# Replacements in a minibinder against a Meloidogyne javanica PH domain-containing protein

Target, a PH domain-containing protein from Meloidogyne javanica: MSSLIKEGFIQRYKAGFLISNKWKSNYVVLYSDSTLAFFNNRGDGRPVETIYLKNVVPYTCVGFMCDRMPVRRPSLPQGVAVQRLVGIGMDPQASKVHWILFPSEQIL

Starting minibinder: MESLFSVLLKFLLKDQKNPENIDEIIALIAEEQFGISPEEVRKFLKENGKEELLKIFEKIVKS

Here is the predicted structure of the unmutated complex.
């Protein structure tokens, strides 16, 4: 049985949607079996997306390395550093990518 | 104390094979968890290698 390791709010990119802000807040839970579960809201009973990280580590890039993926990364919100970006490619060609921004601990 | 980002980076690091991605992950962990500048991490890796830095991470956690 897997256990909850860590959880928190992140921003996930919602491509192809006609909205003014393409970065949507999700609540994410990381489990000990490497499952990353995404929820629209904290406290929701069902995830909207689930990723088994162990299967996709080879296709996942962080920070600068997101520009080395076979697809172009999305534009970042103003004031957000690429060092906060993770691109979870779901296959070697990155035909589907989950783009995630992690919040900065510092606010000036 | 340990951020979600830091924990995720450690999960990714464990099975990562691309040396450039490994270096970027290690630098991000060091900055996020320990406040070590990216320049200091890159200098340490050049002089000592990633195994020595990982021993330091493990030693800090154990102490």
């Amino acid at each position: 049985m897997s256990s909850l390791i860590k959880e928190g709010f992140i921003q996930r990119y919602k491509a192809g949607f006609l909205i003014s802000n393409k970065w949507k807040s999700n609540y994410v839970v990381l489990y000990s079996d490497s499952t990353l579960a995404f929820f629209n809201n904290r406290g929701d009973g069902r995830p909207v997306e689930t990723i088994y990280l162990k299967n996709v580590v080879p296709y996942t890039c962080v920070g600068f390395m997101c520009d080395r993926m076979p697809v172009r990364r999305p534009s970042l919100p103003q004031g957000v550093a690429v060092q906060r970006l993770v691109g979870i490619g779901m296959d070697p060609q990155a035909s589907k990518v989950h783009w995630i921004l992690f919040p900065s601990e510092q606010i000036l | 104390m340990e951020s979600l980002f830091s924990v995720l980076l450690k999960f990714l690091l464990k099975d990562q094979k691309n040396p450039e991605n490994i270096d970027e992950i290690i630098a991000l962990i060091a900055e996020e968890q320990f406040g070590i500048s990216p320049e200091e991490v890159r200098k340490f890796l050049k002089e000592n290698g990633k195994e020595e830095l990982l021993k330091i991470f493990e030693k800090i956690v154990k102490s």

All structures and outcomes described here were computed from models of the interface, not measured.

## E2G/L4F/L12N

E2G/L4F/L12N was predicted to destabilize the complex severely. In the starting design, binder Leu4 in helix 1 lay against the target's Lys6, Gly8, Val28 and Phe102, Leu12 met Thr60, and Glu2 made a backbone hydrogen bond with Lys6. The variant could not be placed reliably, so the responsible replacement remained unknown. The starting design stayed as the baseline.

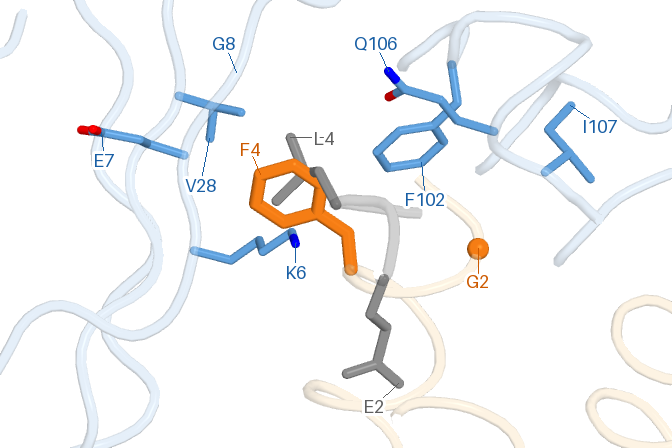
L4F and E2G near Lys6, Val28 and Phe102, with old side chains gray, new ones orange and target residues blue. Each close-up shows one of several predicted models, with close polar atoms joined by dashes; some don't hold up in repeat predictions, and the text doesn't count them.

## L9V

With L9V alone, predicted affinity decreased sharply. Binder Val9 still touched the target's Val62, as the leucine had, but around that target residue the binder's Phe5 gained contact and Glu24 lost it. A shorter, beta-branched side chain is less at home in a helix and may have disturbed the local packing. Leu9 was retained.

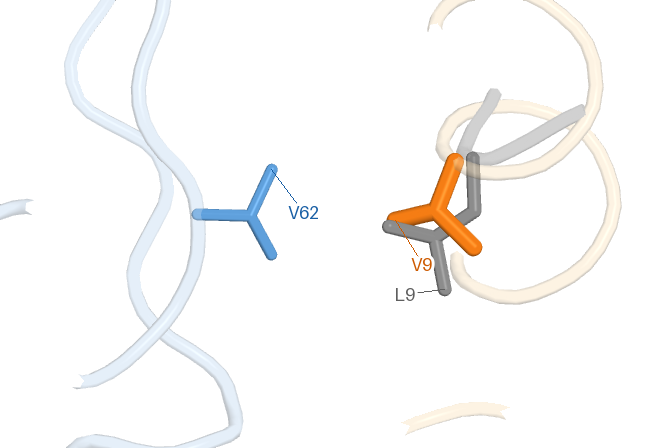
L9V beside the target's Val62.

## E2N/E20D

E2N/E20D left predicted affinity essentially unchanged. Binder Asn2 kept the backbone hydrogen bond with target Lys6. In helix 2, Asp20 still rested on the target's Met65 but lacked the salt bridge that the longer glutamate had made with Arg68, suggesting that this ion pair contributed little. Neither replacement was kept.

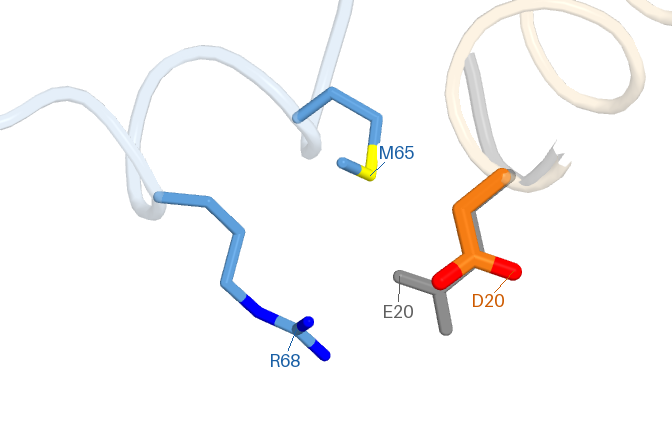
E20D with the target's Met65 and Arg68.

## F11E/D15Y

F11E/D15Y was expected to enhance affinity, and it became the baseline. Binder Phe11 had lain against target Leu30 and Ser34; Glu11 gave up the leucine contact and hydrogen-bonded to the serine. In the following loop, Asp15 had touched only target Val57, whereas Tyr15 also packed against Lys54 and hydrogen-bonded to Ser34.

Tyrosine plausibly suited this spot by offering both a ring for nonpolar carbons and a hydroxyl for the serine, although the two replacements shared the credit. Nearby, binder Gln16 gained a hydrogen bond to the target's Thr60 backbone, and binder Asn21 reached Cys61.

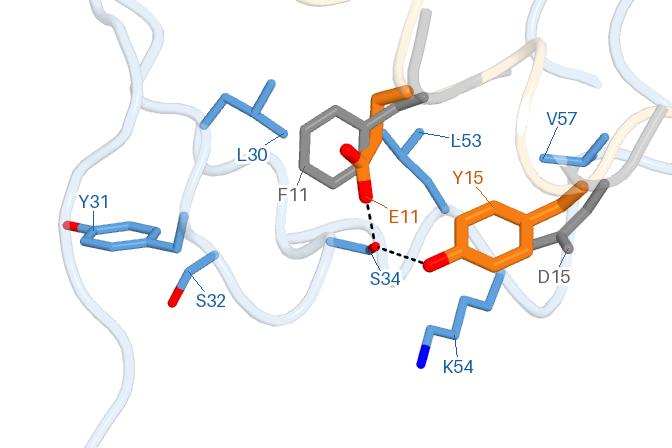
F11E and D15Y among the target's Leu30, Ser34, Lys54 and Val57.

## N21D/E24N

N21D/E24N was expected to bind about as well as the baseline. Binder Asp21 lost the asparagine's hydrogen bond to the target's Thr60 backbone and only grazed Met65. Asn24 covered less of the target stretch from Val62 to Met65 than glutamate had, and hydrogen-bonded to the backbone of Val62 instead of Phe64. This polar network seemed able to rearrange at little cost. The baseline stood.

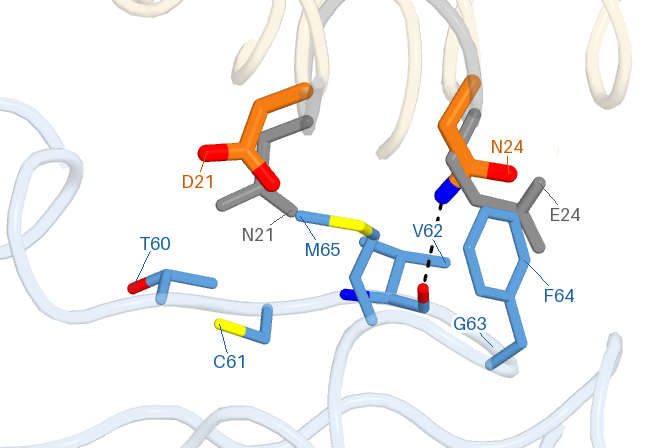
E24N and N21D along the target segment from Thr60 to Met65.

## L8Q/I25Y

A large decrease in predicted affinity followed L8Q/I25Y, and the pair was dropped. Binder Leu8 had packed against target Phe102, and Ile25 against Val62. A polar amide at the first site or a bulky ring at the second could have spoiled these hydrophobic contacts, but the model gave no dependable arrangement in which to check.

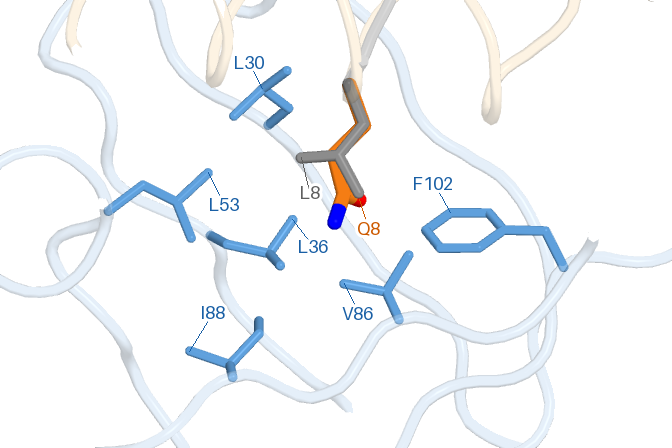
L8Q near the target's Leu30, Leu36, Val86 and Phe102.

## E11Y

The E11Y design was expected to be a weaker binder. Its tyrosine recovered contact with target Leu30 and hydrogen-bonded to the Ser32 backbone, yet the target's Ser34 lost its hydrogen bonds to both position 11 and binder Tyr15. Those bonds were apparently worth more than the added aromatic packing, so Glu11 stayed.

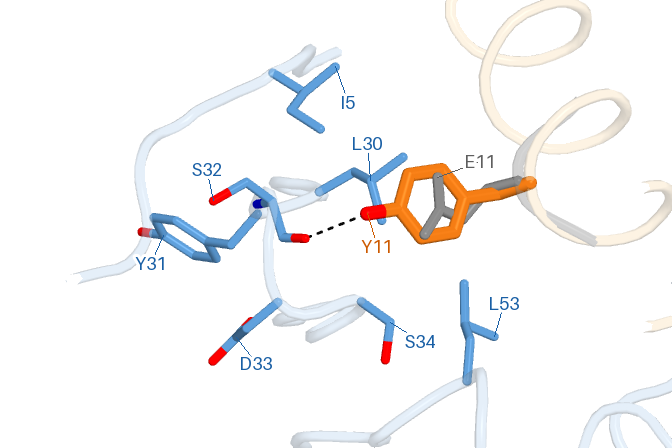
E11Y with the target's Leu30, Ser32 and Ser34.

## L28Y/E32Y

L28Y/E32Y, in helix 2, was predicted to destabilize the complex greatly. Binder Tyr28 kept the leucine's contact with target Val62 but not with Gln83. Tyr32 found no lasting partner, forfeiting the glutamate's salt bridge to target Arg84. Binder Gln16 and Asn21 also lost their hydrogen bonds to Thr60. The lost charge, the added bulk or both may have unseated the helix, and neither replacement went forward.

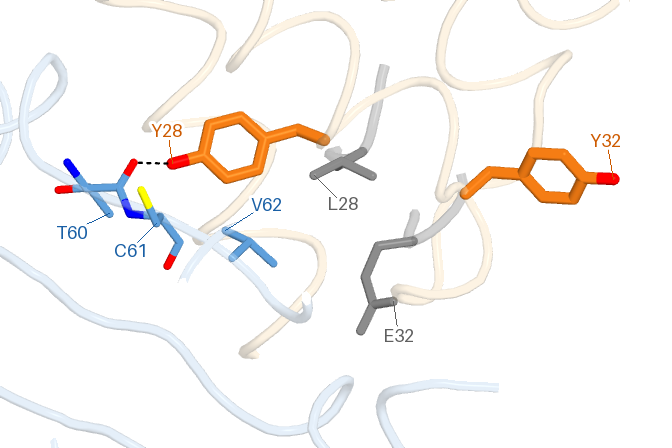
L28Y and E32Y with target Thr60, Cys61 and Val62, the old binder superimposed on the new pose.

## S3A/L4W

Predicted affinity fell steeply with S3A/L4W. Binder Ala3 picked up target Glu105, and Trp4 reached Leu30 and Pro103 while losing Gly8. The binder shifted as a whole, separating its Leu9 from target Val62 and its Glu11 from Ser34. The indole was probably too large for the leucine's site, making new contacts at the expense of established ones. The baseline was unchanged.

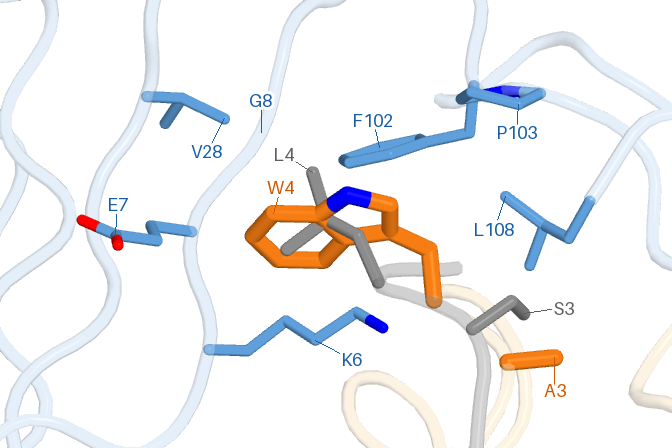
L4W and S3A near the target's Lys6, Val28, Phe102 and Pro103.

## M1Q/Y15D

M1Q/Y15D was expected to reduce affinity substantially and was discarded. Binder residue 1 only brushed target Lys6 in either form. Returning position 15 to aspartate, however, removed the hydrogen bond to target Ser34 and the packing on Val57, leaving a marginal contact with Lys54. This pointed to the tyrosine as the important loss; a negative charge near the lysine seemed a poor substitute for the ring.

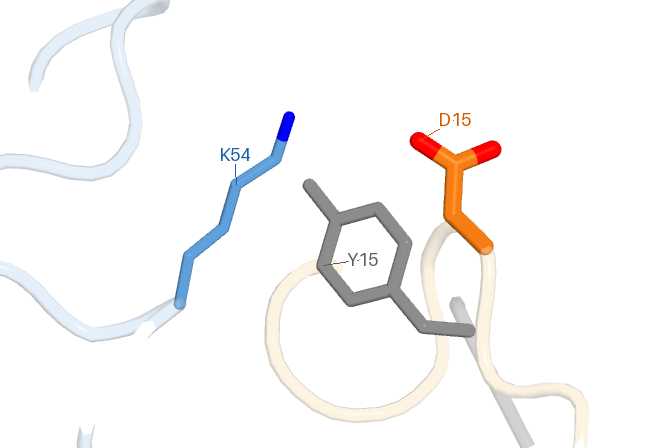
Y15D beside target Lys54, with the old binder overlaid on the new pose.

## E11R/E24K

E11R/E24K was predicted to destabilize the complex. Binder Arg11 kept a hydrogen bond to target Ser34 and added contacts with Ile5 and Ser32. Lys24 retained only target Met65, losing the glutamate's other packing and its hydrogen bond to the Phe64 backbone. Unlike glutamate or asparagine, lysine cannot accept a hydrogen bond through its side chain, which may have mattered, though the two charge reversals were not separated. Both glutamates stayed.

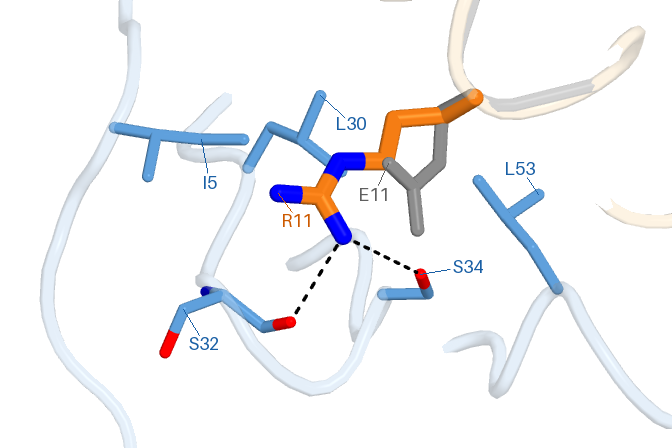
E11R with the target's Ile5, Ser32 and Ser34.

## L4V/F5W

For L4V/F5W, predicted affinity decreased. The smaller binder Val4 no longer reached target Gly8 or Val28, while Trp5 added Val86 to the phenylalanine's contacts with Arg84 and Phe102. Further along, binder Leu9 left Val62 and Tyr15 lost its hydrogen bond to Ser34. Redistributing bulk may have changed how helix 1 sat, and the design was set aside.

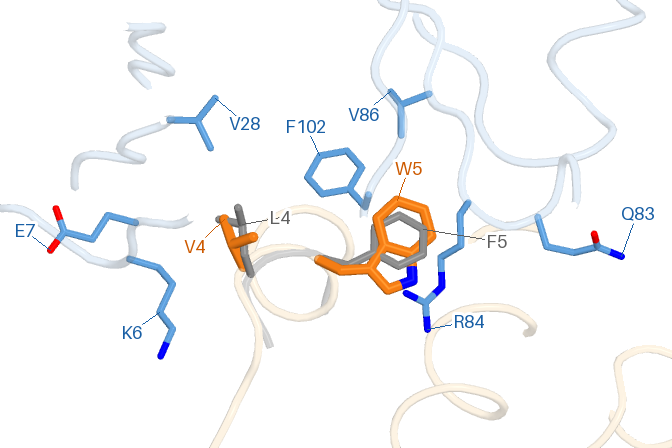
L4V and F5W near the target's Val28, Arg84, Val86 and Phe102.

## L4K/Y15F/Q16F

L4K/Y15F/Q16F was expected to be a far weaker binder and was not adopted. It put a charge at the largely nonpolar site of binder Leu4, removed the Tyr15 hydroxyl that bonded to target Ser34, and eliminated the Gln16 amide beside the backbone of Val57 and Thr60. Any of these could have hurt, and the modelled placement was too uncertain to distinguish them.

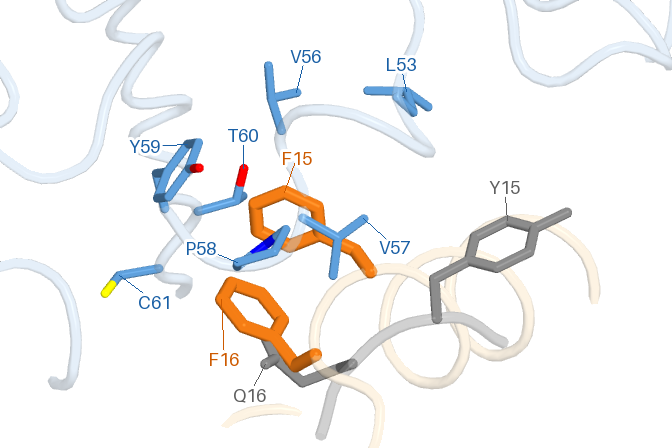
Y15F and Q16F near target Val57 and Thr60, with the variant superimposed on the earlier design's pose.

## N21Q/E32D/L53A

Predicted affinity increased with N21Q/E32D/L53A, which became the baseline. Binder Gln21 packed against target Cys61 and Met65, but neither it nor Gln16 now hydrogen-bonded to Thr60. Asp32 preserved the salt bridge to target Arg84 and still lay near the like-charged Glu105. Binder position 53, in helix 4, stayed off the interface. These contacts did not explain the gain, but they suggested that the Thr60 hydrogen bonds were dispensable.

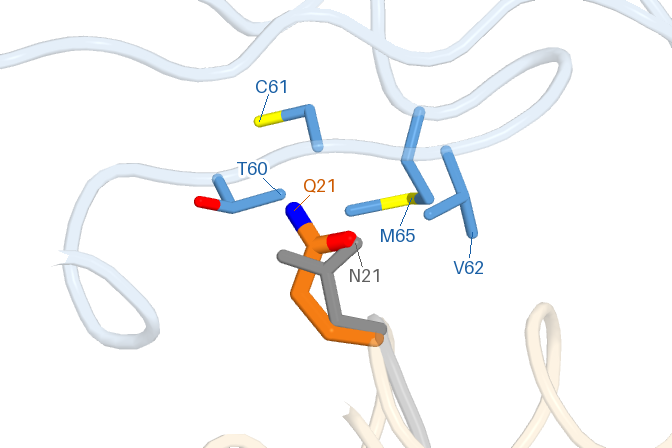
N21Q with the target's Thr60, Cys61, Val62 and Met65.

## Q33E

Q33E made no appreciable difference to predicted affinity. This binder position in helix 2 had no sustained contact with the target as either residue, so the added charge presumably had little to act on. Gln33 remained.

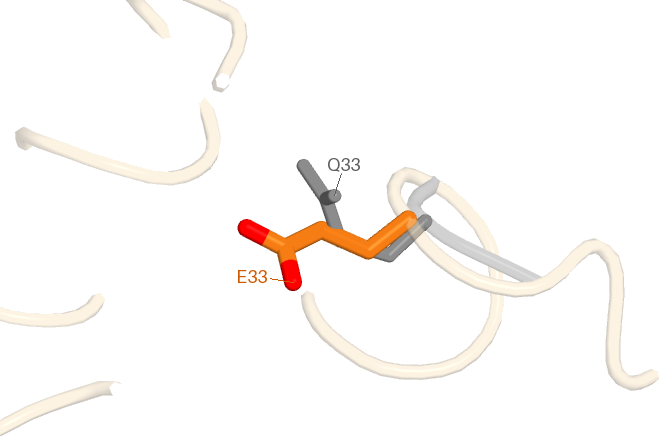
Q33E, with no target residue near enough to show.

## A30G/S37P

A30G/S37P was predicted to stabilize the complex and was carried into the baseline. Neither binder position 30, in helix 2, nor position 37, in a loop, engaged the target before or after. Proline can stiffen a loop, whereas glycine usually loosens a helix, so an effect through the binder's own conformation was possible but unproven.

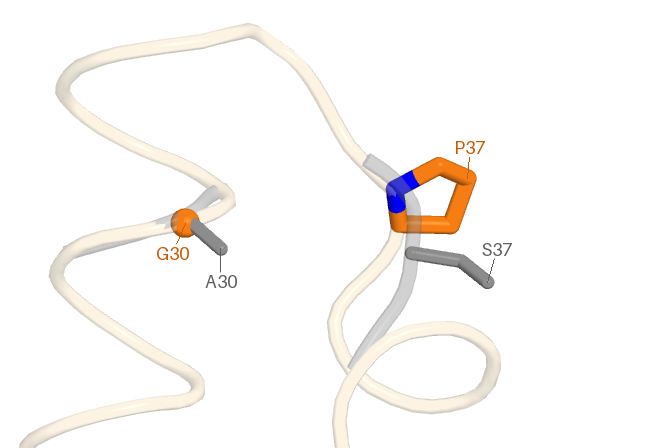
A30G and S37P, with no target residues in range.

## K50P

K50P was expected to enhance affinity, and it joined the baseline. The position, in binder helix 4, did not contact the target, although binder Leu8 now also packed against target Leu36. Proline is often well accommodated in a helix's first turn and may have adjusted the fold behind the interface, but that link was only an inference.

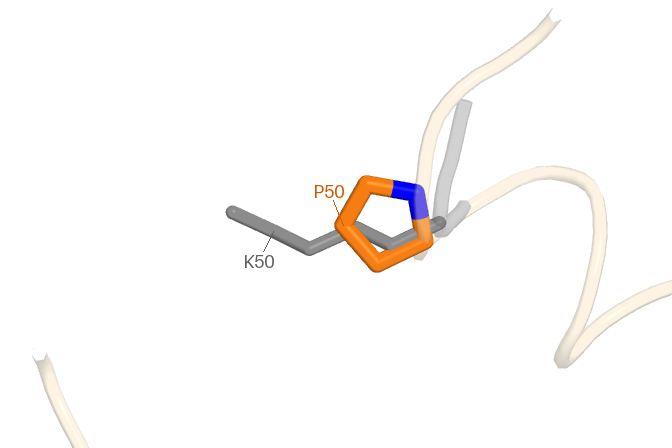
K50P, with no target residue close enough to appear.

## The best design and what the target favored

The best design combined F11E, D15Y, N21Q, A30G, E32D, S37P, K50P and L53A, and its predicted affinity was much higher than at the start, with a confidently modelled interface.

Final sequence: MESLFSVLLKELLKYQKNPEQIDEIIALIGEDQFGIPPEEVRKFLKENGPEEALKIFEKIVKS

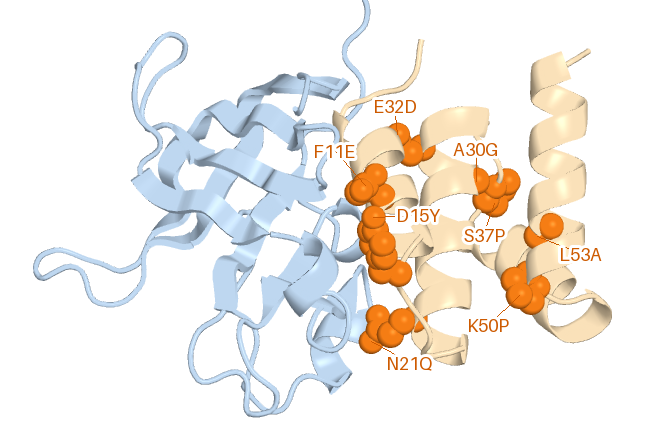
The final complex, with the target pale blue, the binder pale orange and side chains that differ from the start as orange spheres.

The predictions favored a closely fitted hydrophobic center: binder Leu4, Phe5 and Leu8 around target Phe102, and Leu9, Ile25 and Leu28 around Val62. Every design that altered these positions was expected to bind more weakly, whether with larger, smaller or polar side chains, although only Leu9 was tested alone.

Around that center, the models preferred Glu11 and Tyr15 hydrogen-bonding to target Ser34, with the tyrosine ring against Lys54 and Val57. They also favored a hydrogen-bond acceptor at binder position 24 beside the target backbone from Val62 to Phe64, and an acidic residue at 32 facing Arg84. The Arg68 salt bridge and the Thr60 hydrogen bonds appeared optional, while prolines away from the interface featured in predicted gains.

Beyond disturbing the center, the changes to avoid were tyrosine at binder position 11, loss of Tyr15, and the paired switch to positive charges at 11 and 24. Extra contacts did not improve the predictions when they came at the cost of the Ser34 hydrogen bonds or the seating of helix 1.